Substitutions in an antibody Fv modelled against an L7Ae-like protein

The target was the ribosomal protein L7Ae-like RNA K-turn-binding protein of Negativicoccus succinicivorans: MNLERALSLLGIAQRSGNVISGSDTLIKTLRNGDGELLIIAADCARNNREKLVHLAEREQIDYCFAATATELGDAIGKARRVAVLIMDRGLARAVRERLDE

The starting design was an antibody Fv: VH: DVQLQESGPSLVKPSQTLSLTCSVTGDSITSSGWSWIRKFPGNRLEYMGYVNRKDLAYYNPSLKSRISITRDTSKNQYYLDLNSVTTEDTATYYCANPLLDYWGQGTLVTVSA VL: DIVLTQSPATLSVTPGNSVSLSCRASQSVILVLHWYQQKSHESPRLLIKYANELVSGIPSRFRGRGRGTRFRLSINSVETEDFGMYFCQQKLYRRTTFGGGTKLEIK

Here is the predicted structure of the unmutated complex.
Amino acid sequence: MNLERALSLLGIAQRSGNVISGSDTLIKTLRNGDGELLIIAADCARNNREKLVHLAEREQIDYCFAATATELGDAIGKARRVAVLIMDRGLARAVRERLDE
Amino acid sequence: DVQLQESGPSLVKPSQTLSLTCSVTGDSITSSGWSWIRKFPGNRLEYMGYVNRKDLAYYNPSLKSRISITRDTSKNQYYLDLNSVTTEDTATYYCANPLLDYWGQGTLVTVSA
Amino acid sequence: DIVLTQSPATLSVTPGNSVSLSCRASQSVILVLHWYQQKSHESPRLLIKYANELVSGIPSRFRGRGRGTRFRLSINSVETEDFGMYFCQQKLYRRTTFGGGTKLEIK
């Protein structure tokens, strides 16, 4: 797993407008069945974790646990983020490849 | 209630392909992904991989060139194919949900000449 | 890969006594560490998820703790049905690995 490279790619995805990370917007986007990869912080609290996993499974959106909430926020130039959603298939694939290393 | 049942041959010869089926009842596999895990003699567990409901697969790197996990939604079944087996692939094989909180009963596969 | 090292390999205990099983990760898994019990001829049974969350239906004598690289499973007042294998498992991202297991046996 090459988390540093994956987080760098997440930053690129954010700067190109391909990341959703605000709680209300993220939830609405997931409920619409949109998104290519949901990354949930590995220190996400139980209530948020259960809600996000339920939505991702119901809407058939690929998801994984990676990084802390602080690391996810830092990667996209924001405060702590319990989850981020990559909207572009190619960028999601590139991030998956770094996490699989 | 979701139930998982592994089936397939109990004996496979070296160099052949091991092929197993996981039959799922009580839920449709179009709504979930599924995993394969094996337990070697000596009680070591190895996660083999999964396929999700969009047919995106993850395979353990140690098996990557030999493994294929697929599904048939019309039969509500998941399949494991492991190519070029050796005696070291002798294990009990389990299917399970992605969260690994529902496991099948397991099927022992022996690889022997 | 993230290697999970369980210790001890075997733990002998008289029923009624308490035990603690160790799982050490080669790198941080933060909280994504789960514990399973497997008795002879049975499938693994999830006991603890996310380091410390007791699964519904599991007796409260089972407790998990830890974060990062060091985790423990405690069993207070071991009962005869608790003997068997115990495995830790991590699922940080898609690289799921299991520990080598601890055999809990009657002394």

Antibody residues carry H: or L: for the heavy or light chain and are numbered sequentially along each; target residues have no prefix. All structures and binding effects were computed from models, not measured.

The site comprised a helix carrying Arg46, Arg49 and Glu57, the loop from Gln60 to Asp62, the strand from Tyr63 to Phe65, and the C-terminal stretch around Asp100. Initially, the heavy chain touched mainly Gln60 and Asp100. The light chain lay across Ala42 and Phe65 and formed salt bridges with Asp43, Arg46, Arg49 and Asp100.

The first variant had tyrosine in place of H:Leu56, in CDR-H2, and was predicted to be neutral. Leucine had only grazed Asp62 and Arg96. The ring rested against Arg96 without apparent benefit, and the starting design was retained.

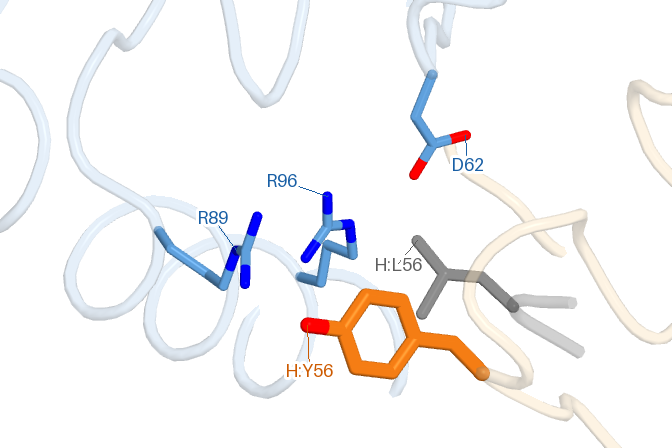
Tyrosine in place of H:Leu56 near Asp62, Arg89 and Arg96, with the old side chain gray, the new one orange and target residues blue. Dashes in these pictures mark polar contacts in a single prediction; the text follows the consensus of the predictions, so the two can differ.

With glycine in place of H:Asn52, also in CDR-H2, the modelled interaction got stronger. Neither residue made a lasting target contact, so the cause was unclear, although an unfavorable approach of L:Arg94 to Arg96 disappeared. This became the best design so far.

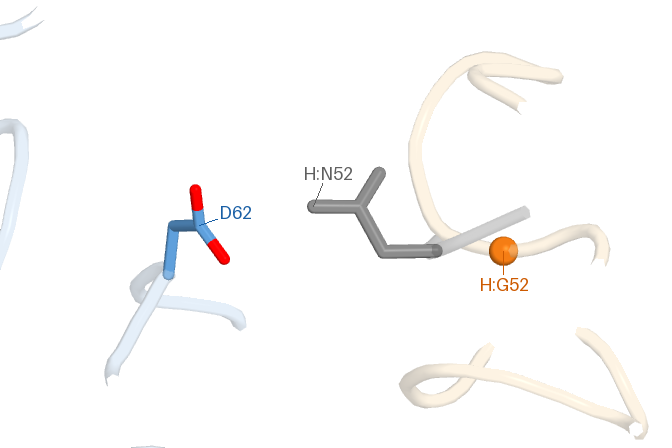
Glycine in place of H:Asn52, shown with Asp62.

Arginine in place of H:Pro98 (CDR-H3), together with methionine in place of L:Arg94 (CDR-L3), was predicted to stabilize the complex. Where proline had made no regular contact, arginine formed a salt bridge with Asp62, hydrogen-bonded to the Tyr63 backbone and lay against Glu57 and Tyr63. Methionine gave up a salt bridge to Asp100 but nestled among Cys64, Arg96, Leu99 and Asp100, a partly nonpolar patch suited to a flexible, uncharged side chain. The pose shifted, adding heavy-chain hydrogen bonds to Glu57 and Asp62. Both substitutions were carried forward, their separate shares unresolved.

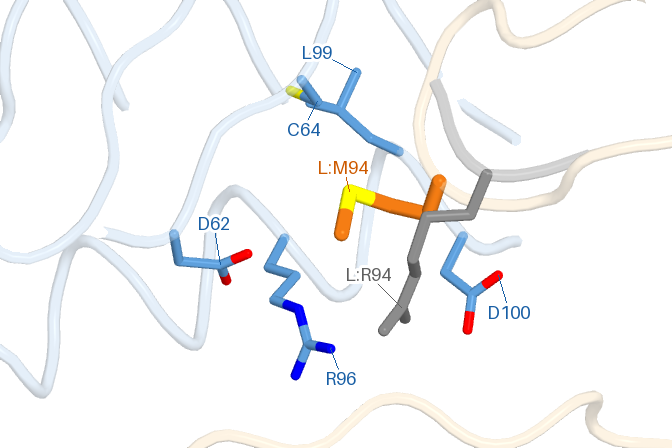
Methionine in place of L:Arg94 near Asp62, Cys64, Arg96, Leu99 and Asp100.

The next variant combined isoleucine in place of H:Arg98, phenylalanine in place of L:Val32 and glutamate in place of L:Tyr50. It came out far behind in the prediction and was discarded. No reliable binding arrangement emerged, so new contacts could not be assessed. Isoleucine could not replace the salt bridge to Asp62, phenylalanine may have crowded Ala42 and Phe65, and glutamate removed a ring that had covered Arg49 and Phe65. Any of these could have contributed.

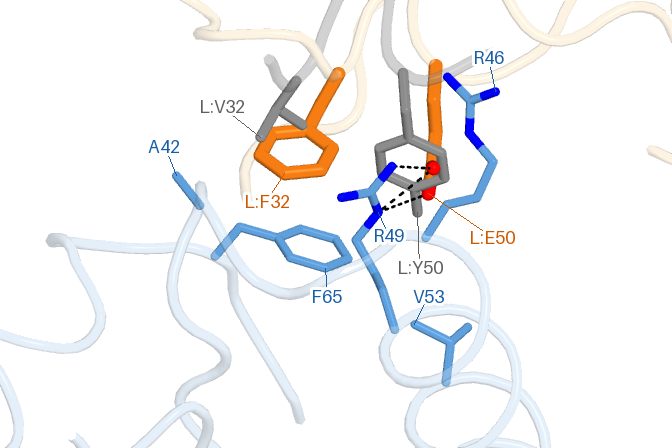
Glutamate in place of L:Tyr50 and phenylalanine in place of L:Val32, near Ala42, Arg49 and Phe65.

Asparagine in place of H:Ser31, in CDR-H1, left the prediction essentially unchanged and was not kept. Both residues merely brushed Glu57, Arg58 and Gln60, and a neighboring hydrogen bond from H:Ser32 to Glu57 was lost without evident cost.

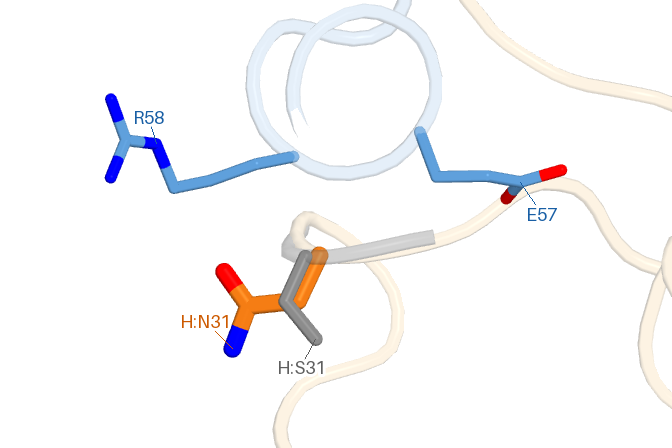
Asparagine in place of H:Ser31 beside Glu57 and Arg58.

Tyrosine in place of H:Leu56 was then tried again, and this time the predicted effect was positive. Leucine had been resting on Asp62, whereas tyrosine spread across Gln60, Ile61, Asp62 and Tyr63 and hydrogen-bonded to Glu57. The intervening change of pose had probably brought this surface within reach of a broad ring with a polar tip. The substitution was adopted.

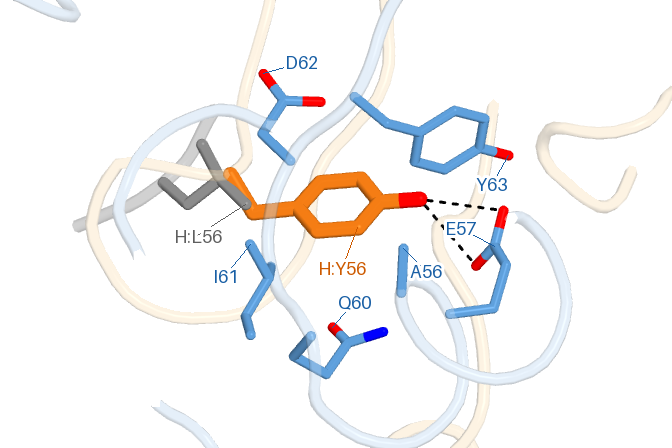
Tyrosine in place of H:Leu56 with Glu57, Gln60, Ile61, Asp62 and Tyr63.

Leucine in place of H:Ser32, threonine in place of H:Asp55 and lysine in place of H:Leu99 were together predicted to be strongly deleterious, and were dropped. Leucine pressed against Glu57, Gln60 and Tyr63, while the backbone hydrogen bonds from positions H:32 and H:33 to Gln60 and Glu57 vanished. Threonine lost salt bridges to Arg89 and Arg93, and lysine exchanged packing on Val53 for a salt bridge to Glu57. Bulk at H:32 may have displaced the loop, but no substitution was isolated.

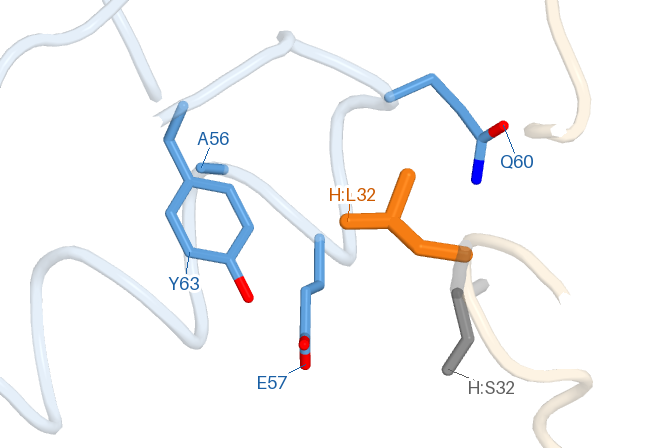
Leucine in place of H:Ser32 near Glu57, Gln60 and Tyr63.

A variant with glycine in place of H:Ser32, glutamate in place of L:Lys91 and glycine in place of L:Tyr93 came out ahead in the prediction. The glycines preserved the backbone hydrogen bonds to Gln60 and Phe65, respectively, although the tyrosine's contacts with Met1, Ala66 and Leu99 were lost. Glutamate lay against Phe65, which lysine had scarcely reached, and L:Leu92 moved from Phe65 to Met1. Smaller residues may have let the loops settle more favorably. All three entered the best design so far.

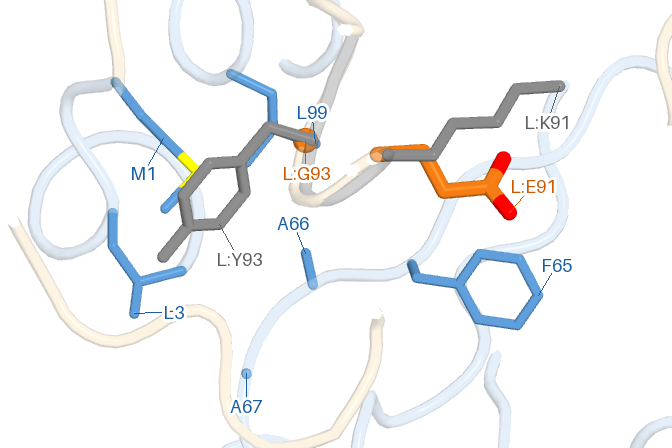
Glycine in place of L:Tyr93 and glutamate in place of L:Lys91, near Met1, Phe65, Ala66 and Leu99.

Lysine in place of H:Arg53 made no appreciable difference to the prediction and was set aside. It retained the packing and backbone hydrogen bond at Gln60 but lost a bond to the Glu59 backbone, which therefore seemed dispensable.

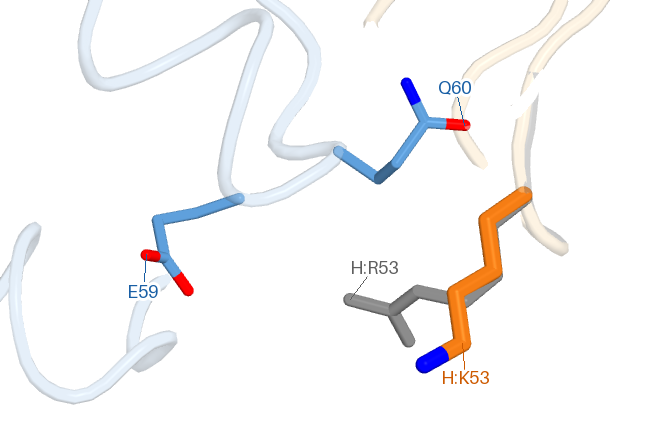
Lysine in place of H:Arg53 beside Glu59 and Gln60.

For tyrosine in place of L:Glu91, the predicted effect was neutral. The ring made only marginal contact with Phe65, less than glutamate had, suggesting that this position did not depend on negative charge. Glutamate stayed.

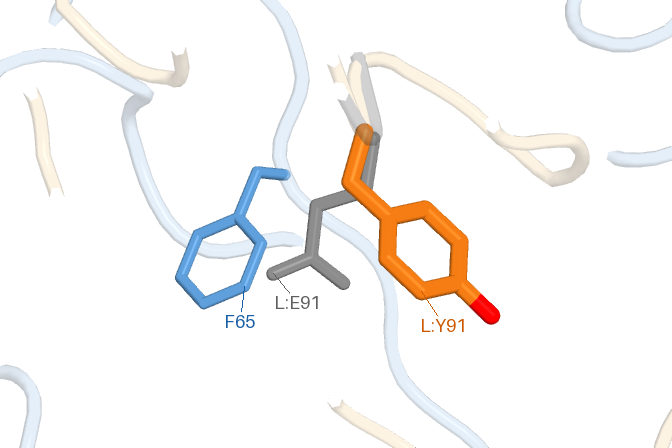
Tyrosine in place of L:Glu91 beside Phe65.

The modelled interaction got weaker with phenylalanine in place of H:Ser31 and serine in place of H:Tyr58. Phenylalanine gained contact with Arg58, but the short serine lost the tyrosine's packing and hydrogen bond at Asp100. The CDR-H1 backbone bonds to Glu57 and Gln60 also disappeared. Either substitution could have been responsible, and neither was kept.

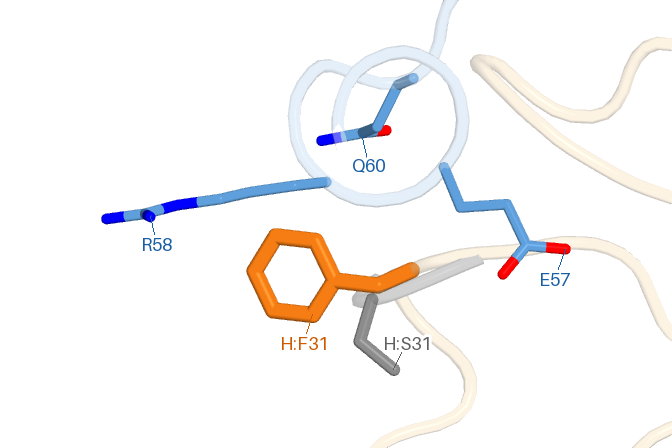
Phenylalanine in place of H:Ser31 near Glu57, Arg58 and Gln60.

Serine in place of H:Gly52, aspartate in place of L:Glu53 and tyrosine in place of L:Leu92 came out about level in the prediction and were not adopted. Serine, like glycine, hardly touched Gln60, and aspartate maintained the salt bridges to Arg46 and Arg49. Tyrosine extended from Met1 to Ala42, Ala66 and the Ala67 backbone, a gain possibly offset by lost heavy-chain contacts with Glu59, Gln60 and Asp62.

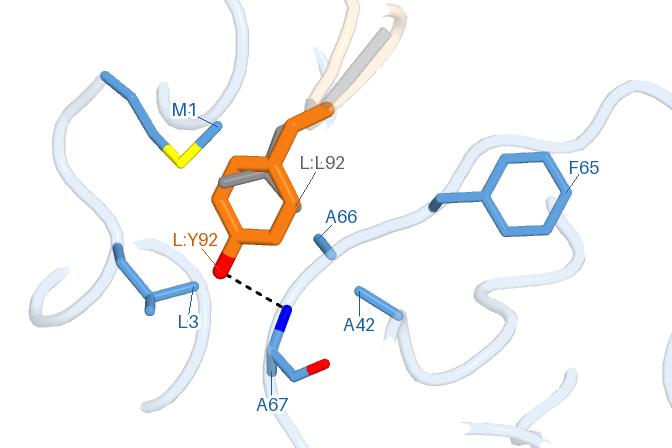
Tyrosine in place of L:Leu92 near Met1, Ala42, Ala66 and Ala67.

Serine in place of H:Asp55 was predicted to be neutral, so aspartate remained. The salt bridge to Arg89 was lost, but an unfavorable approach to Glu36 became a hydrogen bond. The two effects may have cancelled.

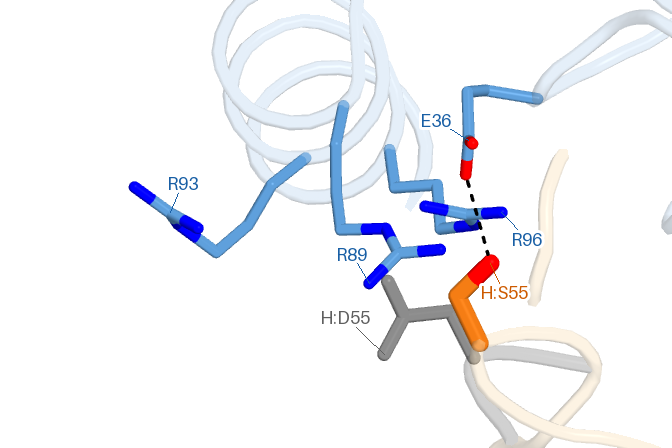
Serine in place of H:Asp55 near Glu36, Arg89, Arg93 and Arg96.

Glutamine in place of H:Arg98 was predicted to destabilize the complex severely and was rejected. Shorter and uncharged, it lost the salt bridge to Asp62 and the bond to the Tyr63 backbone, keeping only a faint contact with Tyr63. Other heavy-chain hydrogen bonds to Glu57, Gln60 and Asp62 also broke, and a new salt bridge from H:Lys54 to Glu36 did not compensate. This single substitution suggested that the arginine anchored the surrounding interface.

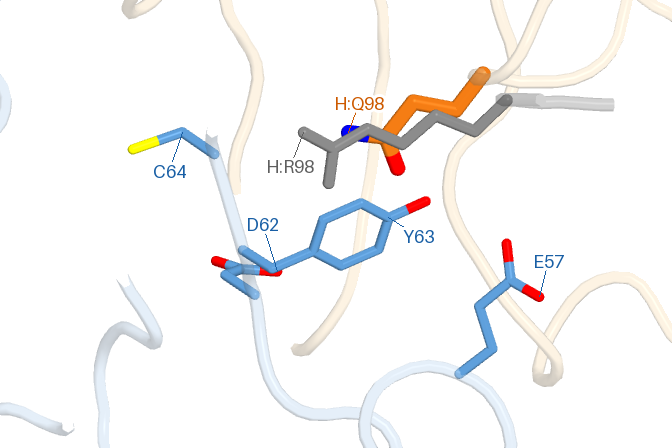
Glutamine in place of H:Arg98 near Glu57, Asp62, Tyr63 and Cys64.

With alanine in place of H:Thr30 and aspartate in place of L:Glu53, the modelled interaction held steady. Position H:30 remained peripheral, and aspartate still paired with Arg49, though it now only packed against Arg46. The best design so far was unchanged.

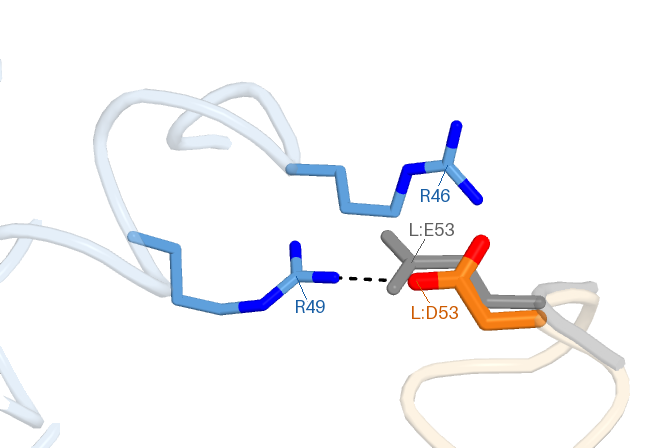
Aspartate in place of L:Glu53 beside Arg46 and Arg49.

Threonine in place of H:Gly33, threonine in place of H:Asp55 and aspartate in place of L:Glu91 had no clear predicted effect and were not retained. H:Thr33 added a side-chain hydrogen bond to Glu57, while H:Tyr56 lost its own. H:Thr55 and L:Asp91 largely withdrew from Arg89 and Phe65, respectively, consistent with the tolerance already seen at those positions.

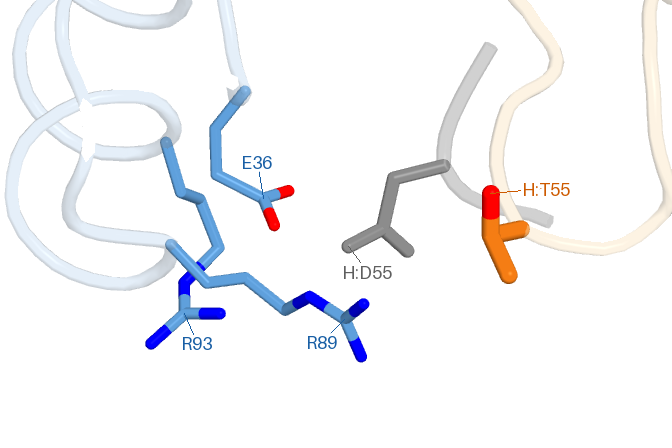
Threonine in place of H:Asp55 near Glu36, Arg89 and Arg93.

The best design overall carried H:Gly32, H:Gly52, H:Tyr56, H:Arg98, L:Glu91, L:Gly93 and L:Met94. It came out far ahead of the start in the prediction, with a confidently modelled interface: VH: DVQLQESGPSLVKPSQTLSLTCSVTGDSITSGGWSWIRKFPGNRLEYMGYVGRKDYAYYNPSLKSRISITRDTSKNQYYLDLNSVTTEDTATYYCANRLLDYWGQGTLVTVSA VL: DIVLTQSPATLSVTPGNSVSLSCRASQSVILVLHWYQQKSHESPRLLIKYANELVSGIPSRFRGRGRGTRFRLSINSVETEDFGMYFCQQELGMRTTFGGGTKLEIK

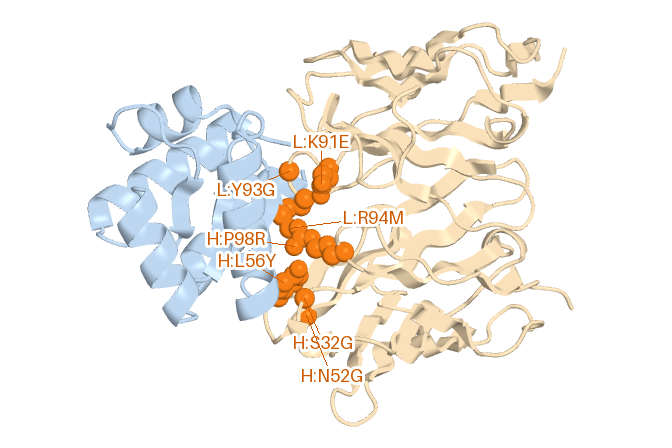
The final complex, with the target pale blue, the binder pale orange and side chains differing from the start as orange spheres.

The predictions favored a binder centered on the target segment from Glu57 to Phe65. The clearest requirement was a long, positive side chain at H:98, with arginine reaching both Asp62 and the Tyr63 backbone. In that pose, tyrosine at H:56 was favored for covering the adjacent loop and bonding to Glu57, and glycine was preferred to asparagine at H:52. Glycines at H:32 and L:93, which bound through their backbones, and methionine at L:94, against Cys64 and Leu99, were supported only in combination. The best design also kept tyrosines at L:50 and H:58, against Phe65 and Asp100, and an acidic residue at L:53 facing Arg46 and Arg49.

Positions H:30, H:53, H:55 and L:91 tolerated the alternatives tried. The predictions argued most directly against removing the arginine at H:98 and, less certainly, against bulky residues at H:31, H:32 or L:32 and against losing the rings at L:50 or H:58.